Antibody edits against a cyanobacterial Nif11 domain-containing protein

The target was a Nif11 domain-containing protein from Cyanophyceae, possibly a single domain of it, with this sequence: MTNKNAAQLFKAVQQDQVLKERLKAATDSEAFIRIATLAGYDFTIEELQTELSKMSSEELAAIVNPGVAPRLHIIPR

The starting binder was an antibody Fv: VH: EVQLVQSGAEVKKPGSSVKVSCKASGGFFDDHLISWVRQAPGQGLEWMGVIDPIYGDTNYAQKFQGRVTITADESTSTAYMELSSLRSEDTAVYYCARSRPENLAFDYWGQGTLVTVSS VL: NFMLTQPHSVSESPGKTVTISCTRSSGLIVFEYVQWYQQRPGSAPTTVIYEDDKRPSGVPDRFSGSIDSSSNSASLTISGLKTEDEADYYCQSYDSKTKSIVFGGGTKLTVL

This is the structural model for those sequences.
Amino acid sequence: MTNKNAAQLFKAVQQDQVLKERLKAATDSEAFIRIATLAGYDFTIEELQTELSKMSSEELAAIVNPGVAPRLHIIPR
Amino acid sequence: EVQLVQSGAEVKKPGSSVKVSCKASGGFFDDHLISWVRQAPGQGLEWMGVIDPIYGDTNYAQKFQGRVTITADESTSTAYMELSSLRSEDTAVYYCARSRPENLAFDYWGQGTLVTVSS
Amino acid sequence: NFMLTQPHSVSESPGKTVTISCTRSSGLIVFEYVQWYQQRPGSAPTTVIYEDDKRPSGVPDRFSGSIDSSSNSASLTISGLKTEDEADYYCQSYDSKTKSIVFGGGTKLTVL
Repeated sequence: MTNKNAAQLFKAVQQDQVLKERLKAATDSEAFIRIATLAGYDFTIEELQTELSKMSSEELAAIVNPGVAPRLHIIPR
Repeated sequence: EVQLVQSGAEVKKPGSSVKVSCKASGGFFDDHLISWVRQAPGQGLEWMGVIDPIYGDTNYAQKFQGRVTITADESTSTAYMELSSLRSEDTAVYYCARSRPENLAFDYWGQGTLVTVSS
Repeated sequence: NFMLTQPHSVSESPGKTVTISCTRSSGLIVFEYVQWYQQRPGSAPTTVIYEDDKRPSGVPDRFSGSIDSSSNSASLTISGLKTEDEADYYCQSYDSKTKSIVFGGGTKLTVL
């Protein structure tokens, strides 16, 4: 099985809206990596951080959305 | 205008409990959370826990789990924090603070309540 | 919980610019908002930056916030320093694993 890296993931999300929406729903970096792994990508948190640091604010907001995601539920239900 | 007014300073002995109140004015509790944050003399800010005052649901910082109880009385627009089994290390100024659930930024703070724990 | 590390103190002259850093020890800082609070001696904190880079009404535009993904840090920048800016400054973020609020250790700003 050929593993794709973090750079290839971010290229793929430009063409795969379903993958993009799943990644945007991630609650933290661990969830983000888990979704990417299920989609056939393999990278470390350090590799992810490196790729994220190359993005504009606009690009980051399209994939990482801290203001709307369920990760802001401080009161457990 | 929203204001958070806290109860007055307290002096407590080790092993006792303290209950601090935080009364809101100005249409306060709708869609907001109330946290309690303390600050020991010369030290930084430490989050203790949070309540949704409409539903009464709470979440406590692990350090205070089992010693802190946060409650709210919606009819009086008042939140309360009770800390039990007091120790000298609990000497601090205790703040209530309001936030929205979406960003968890504190937009209003009470004036603070000094609790002194001494033998 | 992760830690938010701030310098213990910074100082600068009136009219100059200062930057206060806030580095997150684990997890990626871009996944949670960073807030900044100002606390003058004897007073409760007040918000100067929320949601990384937004100012509440009444906060001067010489206060700005930013995120640096590569260093995993947030920064508060205060330009045109005034003596009234002398205060303690705290960053704050959220820990989604423990569902808890985390403050930085605080930075004492002295305006000489």

The site combined a helical patch, including S29, F32, I45, L48 and Q49, with the C-terminal stretch from V64 to R77. Binder residues are marked HC or LC for heavy or light chain, unmarked residues are the target's, and numbering is sequential along each chain. All structures and binding outcomes were computational estimates, and none was measured.

The first mutant combined HC P101→I, HC E102→D and HC N103→D in CDR-H3. All three old residues grazed L72, and the glutamate also grazed G67. Together the edits raised predicted affinity and became part of the parent sequence, the best design so far. HC I101 made a backbone hydrogen bond to H73 and HC L33 met I75, while neither aspartate held a steady contact. Removing proline may have freed the backbone, but no edit was tested alone.

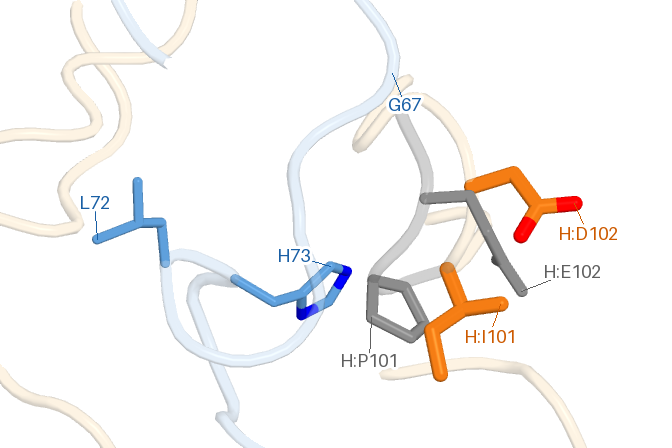
HC P101→I and HC E102→D beside G67, L72 and H73, with old side chains gray, new ones orange and target residues blue. Each close-up shows one of several predicted models, with close polar atoms joined by dashes; the text counts only contacts that most of the models share.

HC D57→K reversed the charge of a CDR-H2 residue that lay against I75 and formed a salt bridge with R77. For this mutant, predicted affinity rose, and the edit was kept. Lysine still touched I75, HC D52 joined it, and HC W47 lost I74. These contacts did not clearly explain why giving up a salt bridge helped.

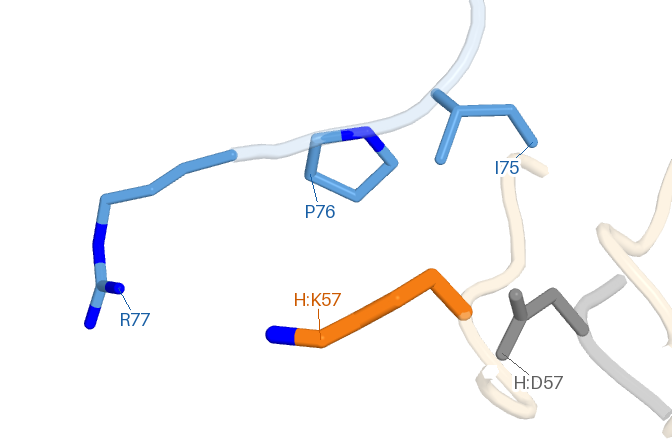
HC D57→K beside I75, P76 and R77.

LC L28→D, LC Y94→F and LC K97→T came together. The leucine had rested on S29, I45, L48 and Q49, the tyrosine on A69, P70 and I74, and the lysine had paired with E30. With these edits, modelled affinity fell sharply, and no reliable binding arrangement emerged. Charge on a largely nonpolar patch and a lost salt bridge were both plausible causes.

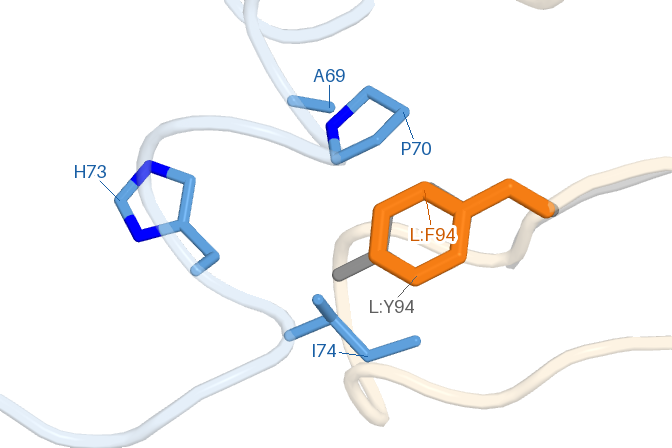
LC Y94→F laid onto the parent pose, with A69, P70, H73 and I74.

HC D52→R replaced a CDR-H2 aspartate lying against I75. The swap left a weaker predicted binder. Arginine still touched I75, so the contacts offered no explanation, though its length or its charge near HC K57 may have mattered.

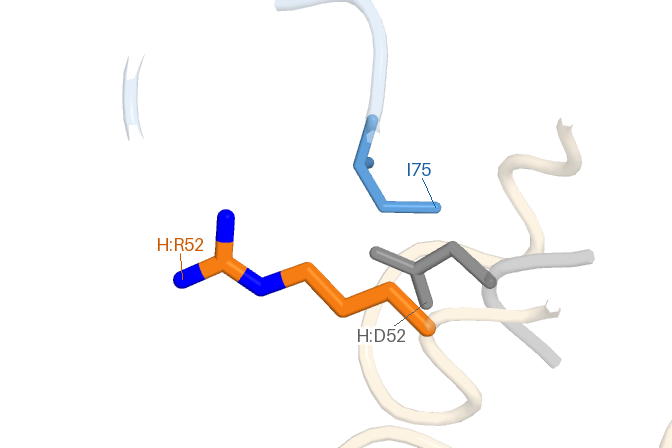
HC D52→R beside I75.

The next mutant carried HC K57→I, LC F31→R and LC E32→Y. The lysine had touched I75, the phenylalanine had nestled among D28, S29, F32 and V64, and the glutamate had skimmed T27, P66, A69 and P70. The combination greatly lowered expected affinity, and the binder could not be placed with confidence. Arginine probably suited F32 and V64 poorly, although its effect was not isolated.

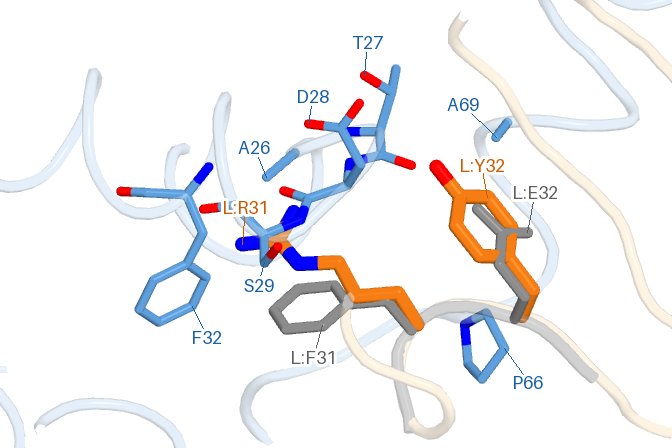
LC F31→R and LC E32→Y laid onto the parent pose, near D28, S29, F32 and P66.

HC L104→F enlarged a CDR-H3 residue resting on P70 and I74. For this mutant, computed affinity stayed about level, and the parent sequence kept leucine. The ring held I74 but not P70, suggesting that extra bulk was tolerated without benefit.

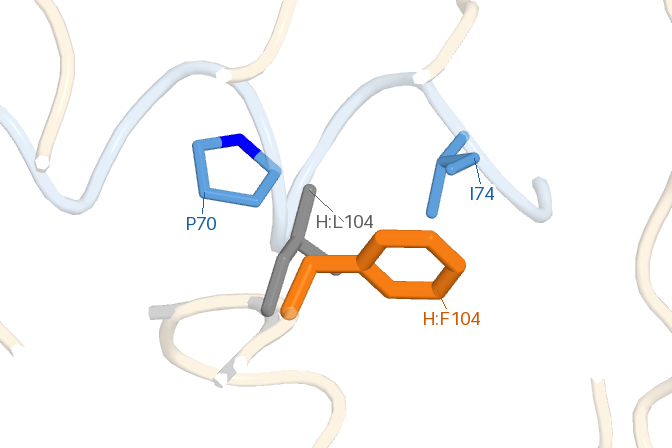
HC L104→F beside P70 and I74.

LC F31→N, alone, replaced the CDR-L1 ring that met D28, S29, F32 and V64. Through this one edit, predicted affinity fell steeply, leaving no dependable pose. A small polar amide probably could not replace the ring's broad nonpolar contact.

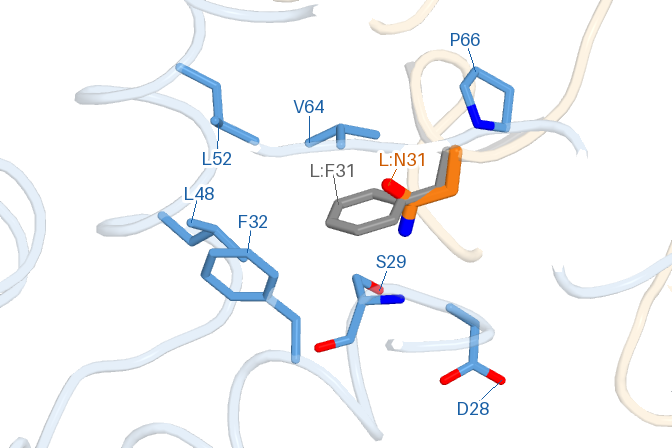
LC F31→N laid onto the parent pose, near S29, F32, L48, L52 and V64.

HC D102→Y, HC L104→F and LC L28→F introduced three aromatics. In the parent sequence, the aspartate by now formed a salt bridge with R71, HC L104 touched P70 and I74, and LC L28 covered the helical patch. The result was a much weaker predicted binder of uncertain placement. Since HC L104→F alone had been neutral, suspicion fell on the lost salt bridge or crowding at LC position 28.

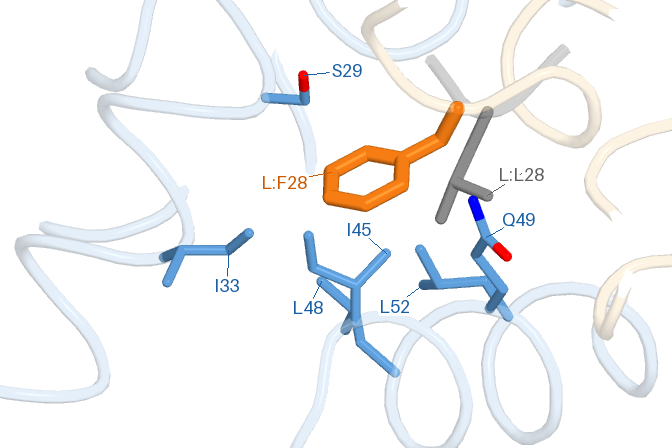
LC L28→F near S29, I45, L48 and Q49.

LC V30→Y changed a CDR-L1 valine that only brushed L52, V64 and P66. The edit sharply lowered modelled affinity, and no convincing complex formed. Despite its light contacts, the position apparently lacked room for tyrosine, or needed valine to shape the loop.

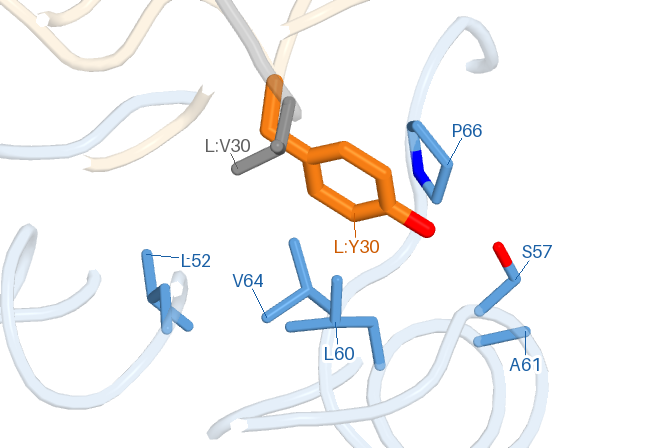
LC V30→Y near L52, L60, V64 and P66.

HC I101→V, LC Y94→P and LC I101→L altered both CDR3 loops. HC I101 had leaned on R71, LC Y94 on A69, P70 and I74, and LC I101 on I74. For this mutant, predicted affinity fell. The valine only grazed P70 and R77, proline made no lasting contact, and leucine kept I74. HC L33 also lost I75, and LC S96 lost a hydrogen bond to D28. Thinner packing was the likely cost, with no single edit identifiable as its cause.

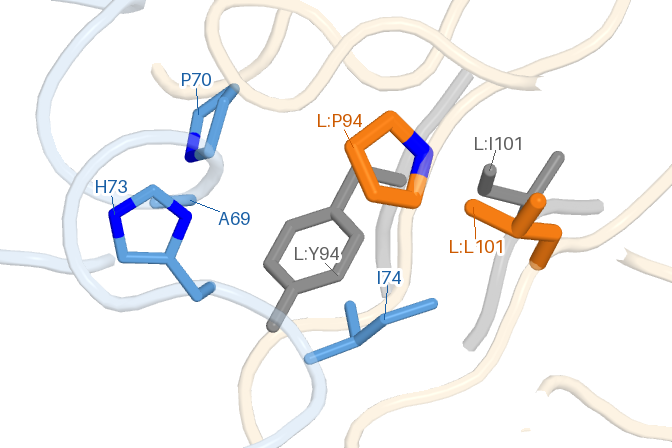
LC Y94→P and LC I101→L beside A69, P70, H73 and I74.

HC D102→G, HC L104→F and LC Y94→H replaced the salt-bridge partner of R71 and two residues lying on P70 and I74. So modified, the binder lost much of its expected affinity and had no trustworthy pose. Losing the aspartate was again a possible cause, as were a looser glycine backbone and the more polar histidine ring.

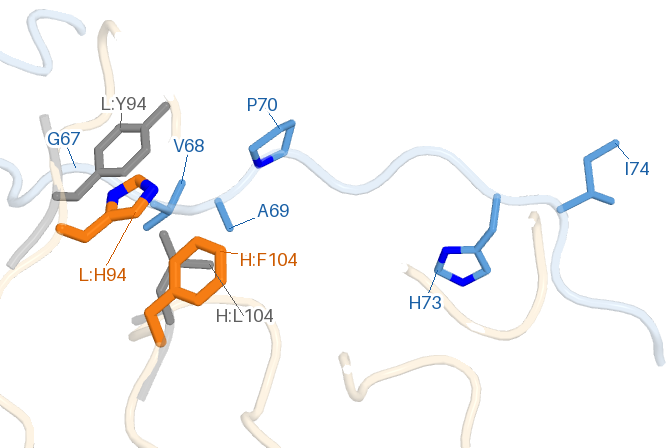
LC Y94→H and HC L104→F near A69, P70, H73 and I74.

HC D52→Q, LC L28→Q and LC F31→W changed one contact with I75 and both hydrophobic residues on the helical patch. The swaps gave a far weaker predicted binder with no settled position. Glutamine may have been too polar for that patch, or tryptophan too large, but the effects could not be separated.

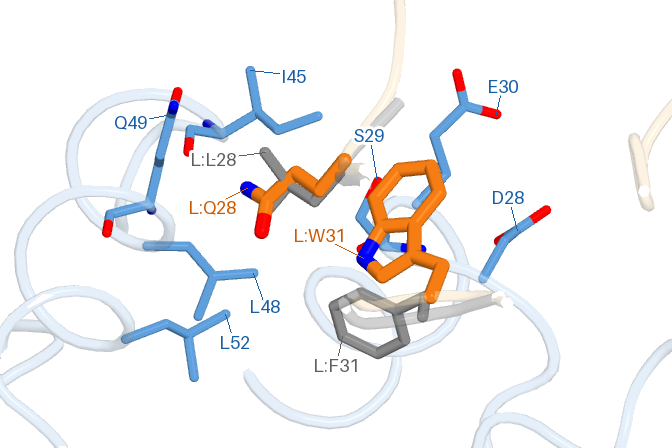
LC F31→W and LC L28→Q laid onto the parent pose, near S29, I45, L48 and L52.

LC Y94→V shortened the CDR-L3 residue spanning A69, P70 and I74. The edit lowered computed affinity. Valine reached only I74, and HC V50 lost its own contact there, suggesting that the ring's reach mattered.

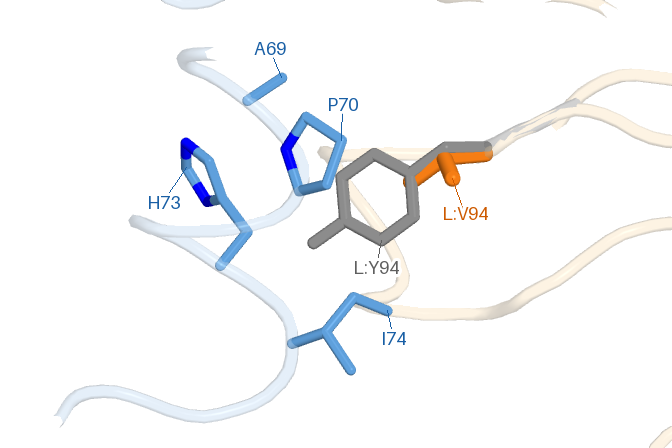
LC Y94→V beside A69, P70, H73 and I74.

LC K99→E reversed a CDR-L3 charge lying against H73. For this mutant, predicted affinity fell far below that of the parent sequence. Glutamate still touched H73, but HC K57 lost I75, HC L104 lost I74, and HC N59 lost its hydrogen bond to the I74 backbone. Repulsion from D28 and E30, which this loop also contacted, may have shifted the interface.

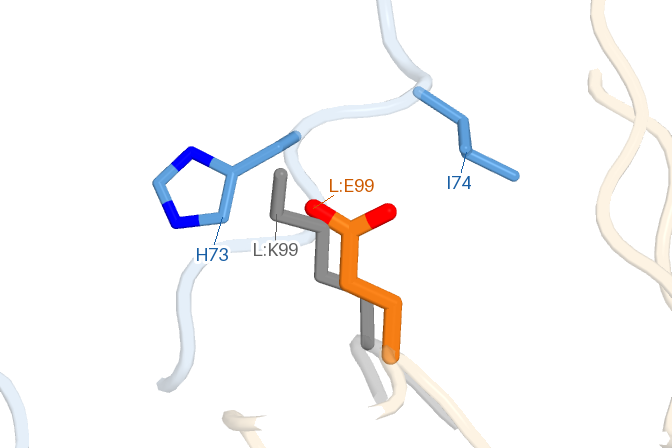
LC K99→E beside H73 and I74.

LC G27→M added a side chain where CDR-L1 had scarcely reached S29 and I45. With this edit, modelled affinity held roughly steady, and glycine was retained. Methionine lay against D28 and E30, acidic residues that presumably offered little to a nonpolar group.

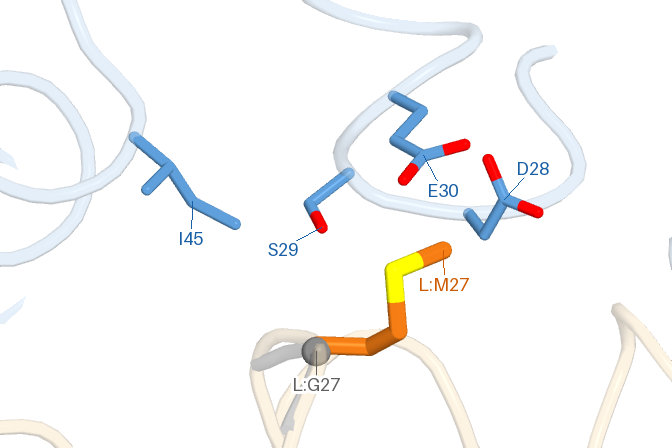
LC G27→M beside D28, S29, E30 and I45.

HC L33→F enlarged a CDR-H1 residue resting on I75. The binder ended up weaker in the prediction. Phenylalanine touched both I74 and I75, so the contacts did not explain the decline, though the rigid ring may have fitted less comfortably.

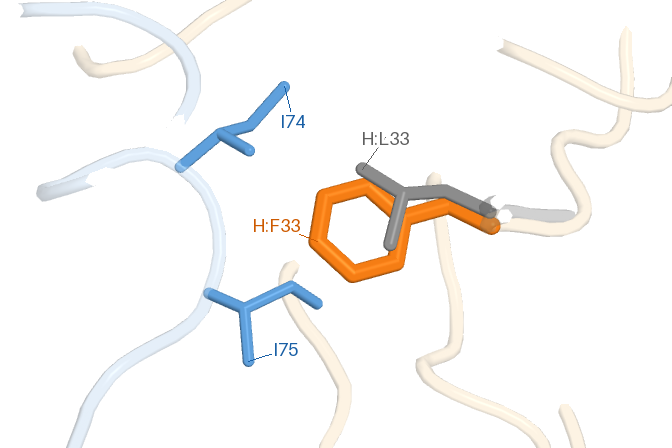
HC L33→F beside I74 and I75.

LC E32→S trimmed the CDR-L1 glutamate that skimmed T27, P66, A69 and P70. The edit greatly raised predicted affinity and entered the parent sequence. Serine itself only brushed P66. Elsewhere, HC D31 gained a salt bridge with R71, and HC L33 and HC W47 reached I74, while LC I101 lost it. Removing a long, charged side chain from a mostly nonpolar neighborhood may have let the target settle against the heavy chain.

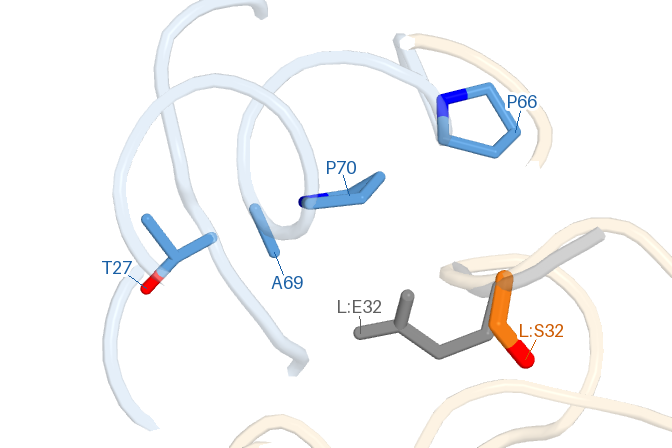
LC E32→S beside T27, P66, A69 and P70.

HC L33→I, LC F31→N and LC K97→Y were made on that new parent sequence. The leucine had touched I74 and I75, the phenylalanine had covered D28, S29, F32, L48, L52 and V64, and the lysine had paired with E30. For this mutant, expected affinity fell steeply and the pose changed. Isoleucine met L38, asparagine grazed E30 and R77, and tyrosine found no stable partner. LC F31→N had been damaging alone and could have sufficed here.

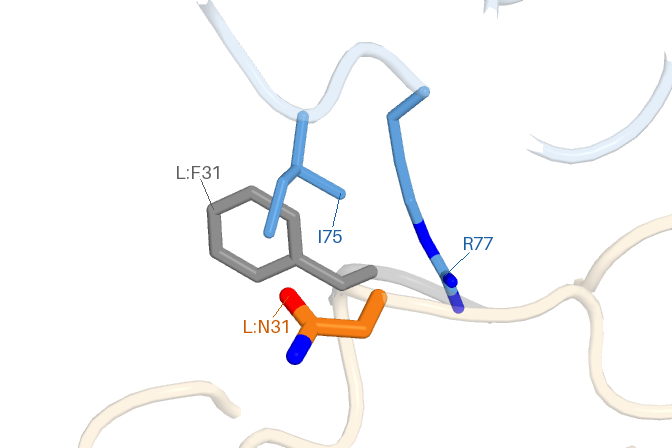
LC F31→N with the old binder laid onto the new pose, beside I75 and R77.

The best design carried HC P101→I, HC E102→D, HC N103→D, HC D57→K and LC E32→S. It had a confidently modelled interface and was predicted to bind far better than the start. Its sequence was: VH: EVQLVQSGAEVKKPGSSVKVSCKASGGFFDDHLISWVRQAPGQGLEWMGVIDPIYGKTNYAQKFQGRVTITADESTSTAYMELSSLRSEDTAVYYCARSRIDDLAFDYWGQGTLVTVSS VL: NFMLTQPHSVSESPGKTVTISCTRSSGLIVFSYVQWYQQRPGSAPTTVIYEDDKRPSGVPDRFSGSIDSSSNSASLTISGLKTEDEADYYCQSYDSKTKSIVFGGGTKLTVL

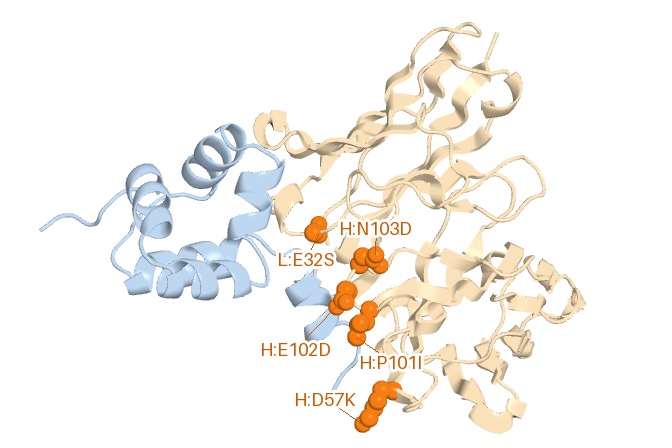
The whole final complex, with the target pale blue, the binder pale orange and side chains changed from the start as orange spheres.

The predictions favored nonpolar coverage of two areas. On the helical patch, they preferred the ring of LC F31, with a compact LC V30 beside it and a small, uncharged LC S32 near P66. LC L28 also covered this patch, though it was never edited alone. On the C-terminal stretch, they preferred LC Y94 spanning A69, P70 and I74, while HC L33, HC W47, HC V50, HC I101 and HC L104 surrounded I74 and HC N59 hydrogen-bonded to its backbone.

Around these areas, the favored design paired acidic HC D31 and HC D102 with R71 and basic LC K97 with E30, though none of these was tested singly. Lysine outperformed an acid at HC position 57 and LC position 99. The predictions argued against a small polar residue in place of LC F31, shortening LC Y94, aromatic bulk at LC V30 or HC L33, and arginine at HC D52.